# Reshaping a helical minibinder against a STAS domain

The surface this binder covers is a mostly helical face of a STAS domain-containing protein from Planctomycetota. A hydrophobic patch lies between a group of serines on one side and charged side chains on the other. The binder, 85 residues long, lays two helices across it. All structures here are computer models, and their effects on binding are predicted, not measured.

Target sequence: MSETEQTDTRTWQPSDGVLVITLPRHTPNGEALELAGEMAHTQPQRHVIVDFSRTQVMTSSMLSQLMVMERQLDAHDKKLILCSVPDNILRMFTCVGLRSLFLFAENQKAALESLGGARCKTGSV

Starting binder: NKIEELKKKLKRLKKAEKRVQKLLAADLQETIYKYQNGESGMTEEEYRKAVKQHMKDMRRVREYFREEKEEVEEELEEEEEEEEQ

Predicted structure:
């Protein structure tokens, strides 16, 4: 059984105020994204970046989970940014009329820069 | 103007709601069809879980758009009342 790798959503925290969620290579991922959304809910006050670099397919369940996450984050003045989104998925957002309701970035670096992650002083100087 | 912008936003939300609901319904129908024809590879328990997830997702989408539309409708009502004063 190789399902563990197919459902393994990866997360990491580049700073205290940001959570990065990297979606798995294979779909569907509704349960994994729901778990990540619960993590964001139990530790509110973090911006969330969802990285699509490993996934080529988006299910309607993933879409519904992203919509819920966006509202939860917006309620706490936090942002949801989708990055590295393949063209076919971006076209889907456009076709259903949701493109303007979500924030997109080229990659994780661009997403982090848009959040102003430079607020932390560099103590190593 | 603000009233016109809010009316346009409400129209976009109603259109997006229809399109997203159509997408979710199509996915549910495909899941049902594949299972009933033995094409899904799912056990009965996995199928029931998948359908339950689809229904949960459809409920989430309904609630999302209901809340979004209510916010816009409240703002529109406030703006229209200010114009009458």
């Amino acid at each position: 059984m190789s399902e563990t790798e197919q459902t393994d959503t990866r997360t990491w925290q580049p700073s205290d105020g940001v959570l990065v969620i990297t979606l798995p290579r294979h779909t569907p991922n509704g349960e994994a994204l729901e778990l990540a959304g619960e993590m964001a809910h139990t530790q509110p006050q973090r911006h969330v970046i969802v990285d699509f670099s490993r996934t080529q397919v988006m299910t309607s369940s993933m879409l519904s989970q992203l919509m819920v996450m966006e509202r939860q984050l917006d309620a706490h003045d936090k942002k949801l940014i989708l990055c590295s989104v393949p063209d076919n998925i971006l076209r889907m957002f456009t076709c259903v009329g949701l493109r303007s309701l979500f924030l997109f970035a080229e990659n994780q670096k661009a997403a982090l820069e848009s959040l102003g992650g430079a607020r932390c002083k560099t103590g190593s100087v | 103007n603000k009233i016109e912008e809010l009316k346009k936003k409400l129209k976009r939300l109603k259109k997006a709601e229809k399109r997203v609901q159509k997408l979710l319904a199509a996915d549910l129908q495909e899941t049902i069809y594949k299972y009933q024809n033995g094409e899904s590879g799912m056990t009965e328990e996995e199928y029931r879980k998948a359908v339950k997830q689809h229904m949960k997702d459809m409920r989430r989408v309904r609630e999302y758009f209901r809340e979004e539309k209510e916010e816009v409708e409240e703002e529109l009502e406030e703006e229209e009342e200010e114009e009458e004063q």

Each step changes the running best, initially the starting binder, and is compared with it.

## Step 1: Asp57Asn + Glu71Gln

How does this variant bind compared with the running best?

Prediction: It binds more weakly. On the binder's second helix, Asp57 hydrogen-bonds to target Ser61 and Ser64, while Asn57 keeps only Ser64. Binder Gln71 loses the salt bridge that glutamate makes with target Arg71. Either lost charge could be responsible.

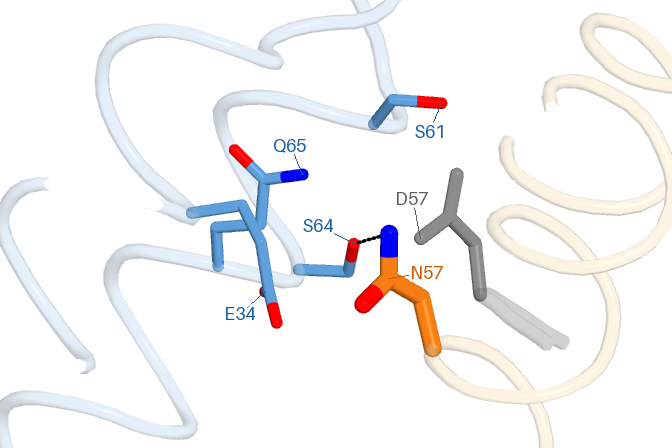
Asp57Asn near target Ser61 and Ser64, with the old side chain gray, the new one orange and target residues blue. Each close-up shows one of several predicted models, with close polar atoms joined by dashes; some don't hold up in repeat predictions, and the text doesn't count them.

## Step 2: Leu13Ile + Tyr64Phe

Do these changes make the binder less effective?

Prediction: Yes, less effective. Binder Phe64 still rests against target Met67 and Arg71, but Ile13, on the first helix, loses leucine's contact with target Leu101. That suggests side-chain shape matters at position 13.

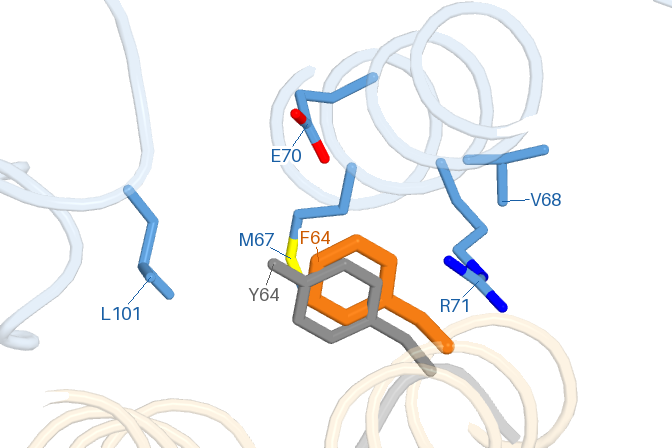
Tyr64Phe beside target Met67 and Arg71.

## Step 3: Asp57Glu + Tyr64Glu

Does this variant hold the target more tightly?

Prediction: Seemingly not; its grip loosens greatly, and no reliable bound arrangement emerges. The changes lengthen the acid facing the target's serines and put a charge where a ring covered target Met67. Either could disturb the fit.

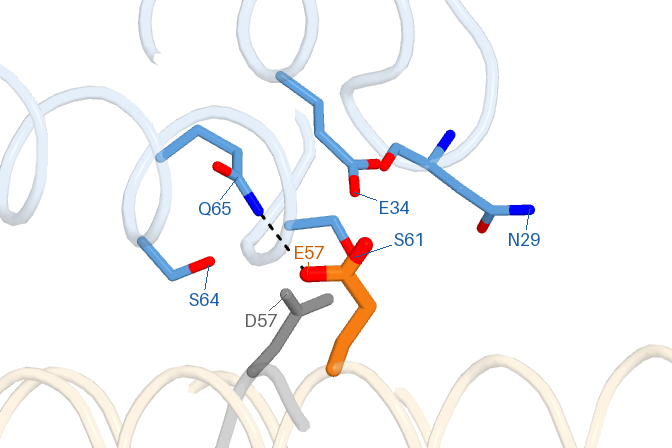
Asp57Glu near target Ser61 and Ser64.

## Step 4: Lys56Asn + Asp57Tyr

How does binding compare with the running best?

Prediction: It is much weaker, and the model cannot place the binder with confidence. Binder Asn56 lacks the charge that paired lysine with target Glu34, and Tyr57 may be too bulky beside the target's serines.

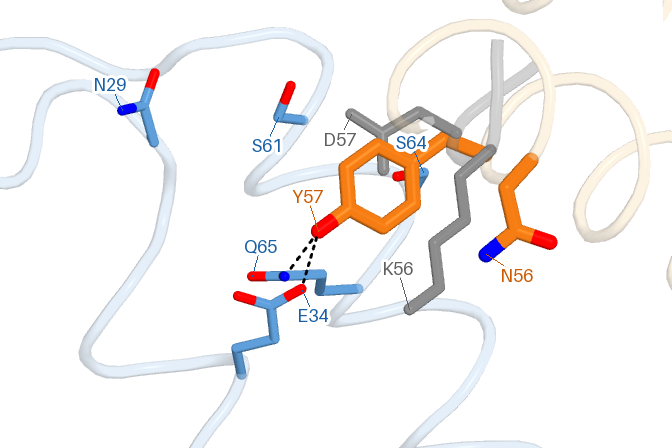
Lys56Asn + Asp57Tyr near target Glu34, Ser61 and Ser64.

## Step 5: Arg19Gln + Tyr64Asp

Does this pair render the binder less effective?

Prediction: Yes, far less, with no dependable docking. Binder Arg19 had leaned on target Val96, and Tyr64 on target Met67 and Arg71. As in step 3, an acid probably substitutes poorly for the ring, though neither step tests that alone.

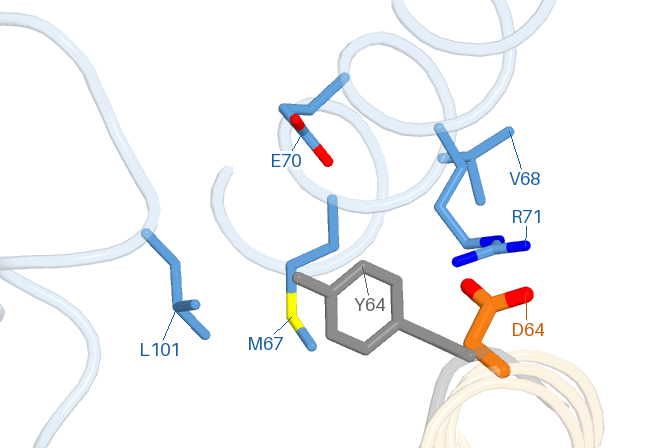
Tyr64Asp laid onto the earlier design's pose, near target Met67 and Arg71.

## Step 6: Ala16Thr + Lys49Arg

Is the target held more tightly?

Prediction: Seemingly not; the grip stays similar. Binder Thr16 keeps alanine's contact with target Gly97 and adds Leu98, while binder position 49 has no lasting contact before or after. A slightly larger residue appears tolerated at 16, but neither change is kept.

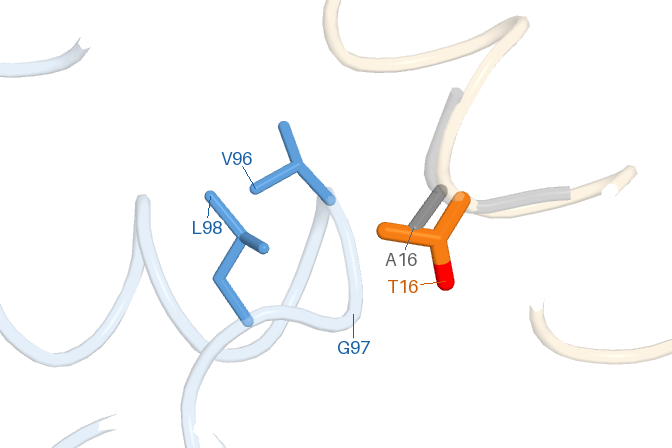
Ala16Thr beside target Gly97 and Leu98.

## Step 7: Val20Phe + Leu23His

How does this variant compare with the running best?

Prediction: It binds more weakly. Binder Phe20 extends valine's contacts with target Val96 and Leu98 to Leu63, Ser64 and Met67. Binder His23 hydrogen-bonds to target Ser60 and meets Met92 and Val96, where leucine only grazed the surface. These added contacts do not explain the decline.

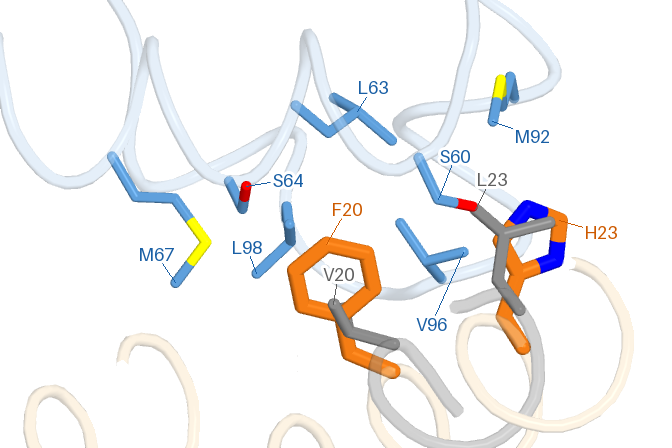
Val20Phe + Leu23His among target Ser60, Met67, Met92, Val96 and Leu98.

## Step 8: Asp27Asn + Tyr64Phe

Do these changes impair binding?

Prediction: No, binding is more effective, and this becomes the running best. Binder Asn27 preserves the hydrogen bond to target Ser60. Phe64 keeps target Met67 and Arg71 and adds Glu70 and Leu101, while binder Phe65 gains target Leu98. Dropping the hydroxyl may let the ring settle better, but the same change accompanied a loss in step 2, so credit belongs to the pair.

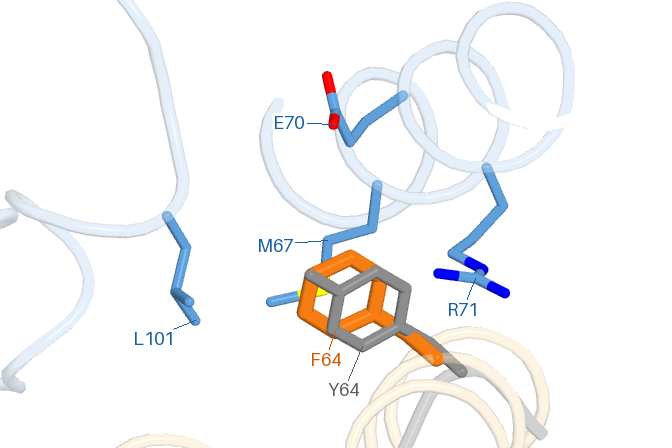
Tyr64Phe among target Met67, Glu70, Arg71 and Leu101.

## Step 9: Arg19Asn + Leu23Lys

Does this variant grip more tightly?

Prediction: Seemingly not; its grip is about the same. Binder Asn19 stays against target Val96 and adds a hydrogen bond to its backbone. Lys23, like leucine, only brushes target Met92. Both binder positions seem to accept polar residues, but the changes are not carried forward.

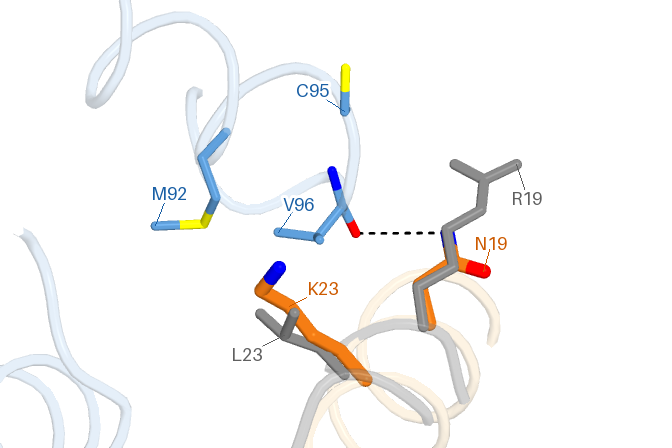
Arg19Asn + Leu23Lys near target Met92 and Val96.

## Step 10: Phe65Tyr + Glu67Asp

How does this variant bind relative to the running best?

Prediction: Much more weakly. Binder Asp67 retains the salt bridge to target Arg71, but Tyr65 keeps only target Met67, losing Leu98. Binder Leu13 also leaves target Leu101, and binder Arg60 loses target Glu34. A hydroxyl in the hydrophobic patch may shift the whole interface.

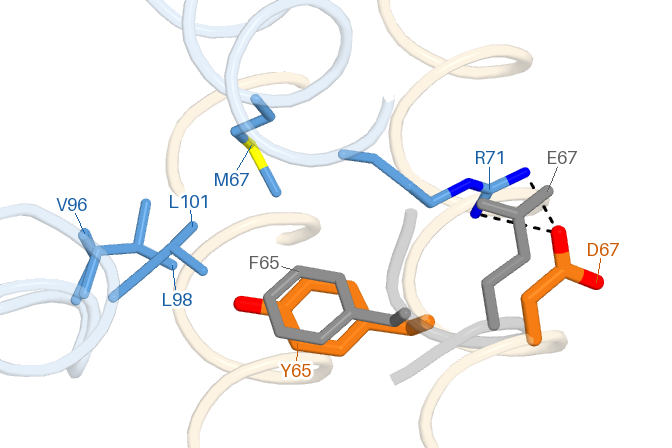
Phe65Tyr + Glu67Asp near target Met67, Arg71 and Leu98.

## Step 11: Leu23Glu + Phe64Ser

Is the binder less effective with these changes?

Prediction: Yes, far less, and its placement becomes uncertain. Binder Leu23 made only glancing contact, whereas serine is too small to replace Phe64 across target Met67, Glu70, Arg71 and Leu101. The missing ring is the likelier cause.

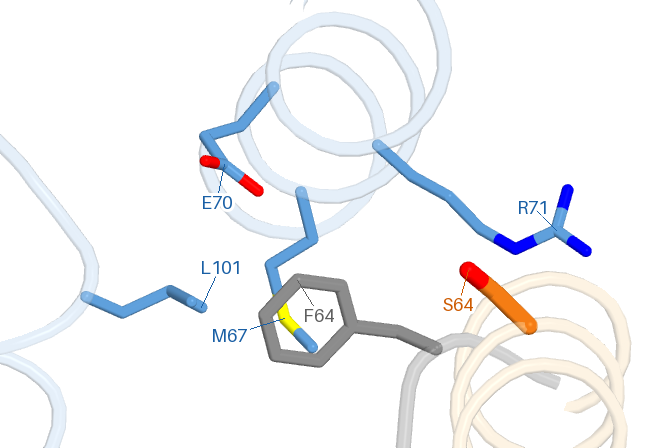
Phe64Ser near target Met67, Glu70, Arg71 and Leu101.

## Step 12: Arg60Asn + Glu77Ala

Does this variant hold on more tightly?

Prediction: Seemingly yes, and it becomes the running best. Binder Asn60 keeps target Val68 but gives up arginine's salt bridge to Glu34, hydrogen bond to Gln65 and contact with Ser64. Binder Val20 gains target Met67, and position 77 stays off the interface. The contacts do not readily explain the gain; a shorter residue at 60 or helix-favoring alanine at 77 might contribute.

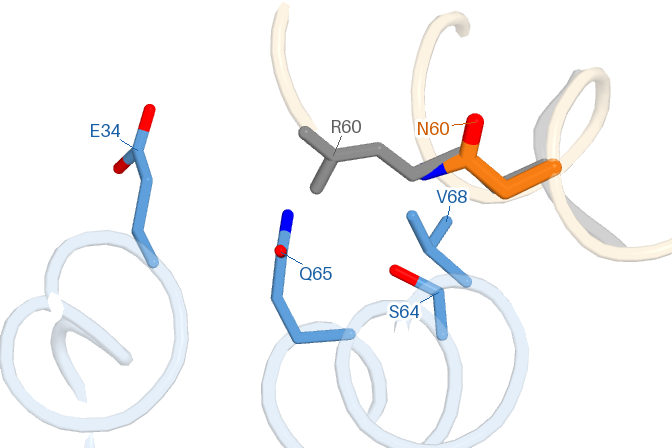
Arg60Asn near target Glu34, Gln65 and Val68.

## Step 13: Leu13Thr + Met42Leu

How does binding compare with the running best?

Prediction: It is weaker. Binder position 42, in a loop, has no stable target contact either way. Thr13 loses target Leu101, as isoleucine did, suggesting that side chains branching near the backbone fall short here.

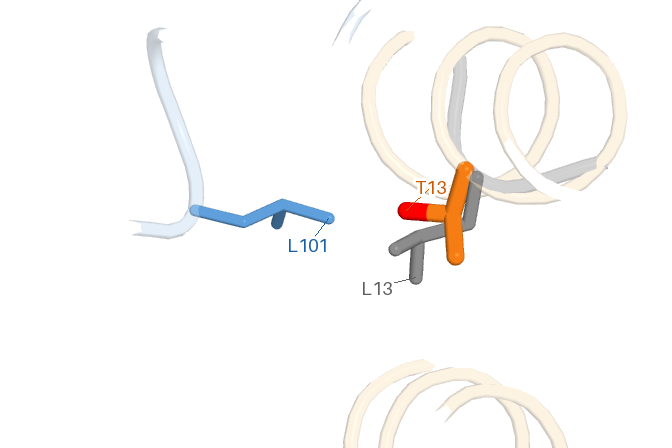
Leu13Thr near target Leu101.

## Step 14: Leu13Tyr + Leu24Pro

Does this pair make binding less effective?

Prediction: Yes, much less. Binder Tyr13 still reaches target Leu101, but Pro24 loses leucine's contact with target Ser60. Proline lacks the backbone hydrogen that helices rely on, so distortion of the first helix is a plausible cause.

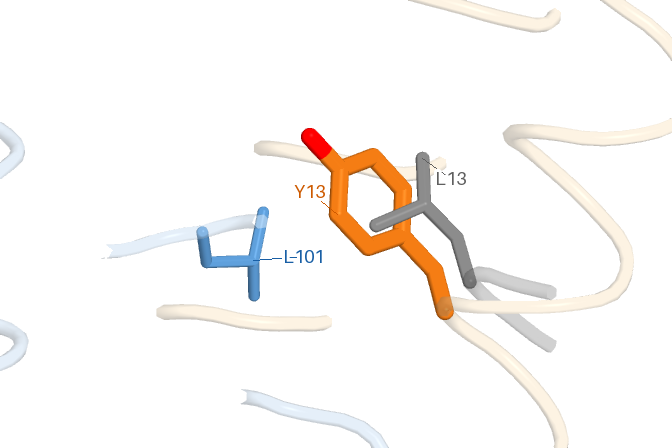
Leu13Tyr beside target Leu101.

## Step 15: Asn27Asp + Asp57Glu

Does the grip on the target tighten?

Prediction: Seemingly not; it loosens. Binder Asp27 still hydrogen-bonds to target Ser60, while Glu57 bonds to Ser61 but no longer Ser64. Binder Glu68 and Glu71 also lose their salt bridges to target Arg71. The longer acid may displace the helix, though the restored charge at 27 could matter too.

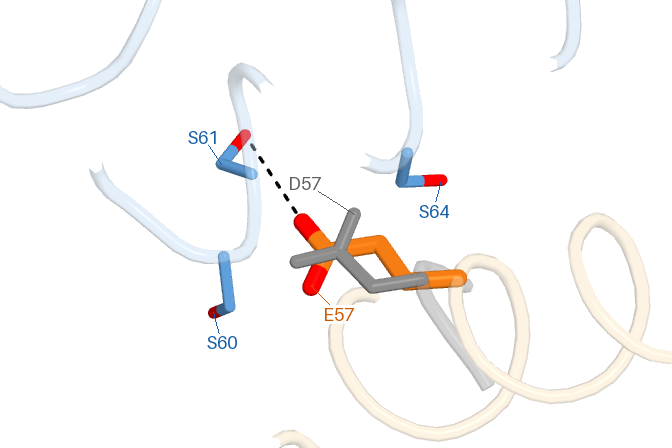
Asp57Glu beside target Ser60, Ser61 and Ser64.

## Step 16: Arg19Ile + Glu68Tyr

How does this variant bind compared with the running best?

Prediction: Far more weakly. Binder Ile19 keeps target Val96. Tyr68 replaces an acid lying close to target Glu70, hydrogen-bonds to that residue and touches Arg71 and Leu101, but forfeits the salt bridge to Arg71. That charge pair may outweigh the new contacts, although Ile19 is not ruled out.

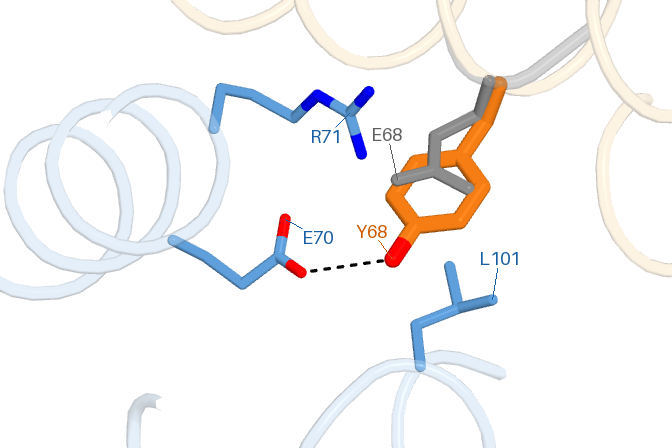
Glu68Tyr among target Glu70, Arg71 and Leu101.

## Step 17: Leu23Val + Gln53Leu

Do these changes render the binder less effective?

Prediction: Yes, less effective. Binder position 23 makes no lasting contact before or after, and Leu53, like glutamine, only skims target Ser61. Binder Glu68 and Glu71 lose their salt bridges to target Arg71, a distant effect that the local contacts leave unexplained.

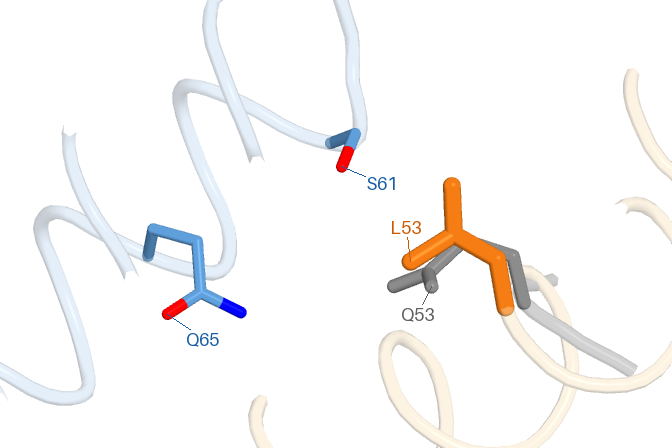
Gln53Leu near target Ser61 and Gln65.

## The resulting design

The overall best comes from step 12 and carries Asp27Asn + Arg60Asn + Tyr64Phe + Glu77Ala. It is predicted to bind far better than the start, with a confidently modelled interface.

Final binder: NKIEELKKKLKRLKKAEKRVQKLLAANLQETIYKYQNGESGMTEEEYRKAVKQHMKDMRNVREFFREEKEEVEEELAEEEEEEEQ

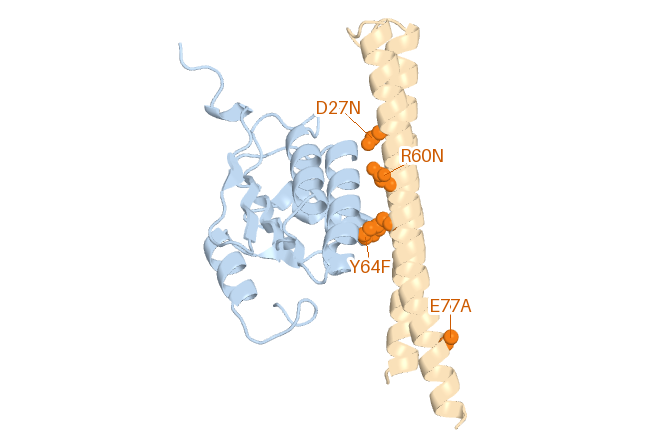
The final complex, with the target pale blue, the binder pale orange and side chains that differ from the start as orange spheres.

## What this target wants

The predictions favor hydrophobic cover for target Met67, Val96, Leu98 and Leu101, supplied by binder Leu13, Val20, Val61, Phe64 and Phe65. At the target's serines, they favor a short acid at binder 57 for Ser61 and Ser64, with Asn27 and Leu24 at Ser60. Binder Glu67, Glu68 and Glu71 complement target Arg71, and binder Lys56 pairs with target Glu34. Arginine appears dispensable at binder 60.

Since changes came in pairs, the cautions are inferences. In the binder, the predictions disfavor acidic or small residues at 64, tyrosine at 65, isoleucine or threonine at 13, proline at 24, replacing Asp57, and removing the acids facing target Arg71. Extra contacts from larger rings at 20 or 68 bring no predicted gain in the pairs tried.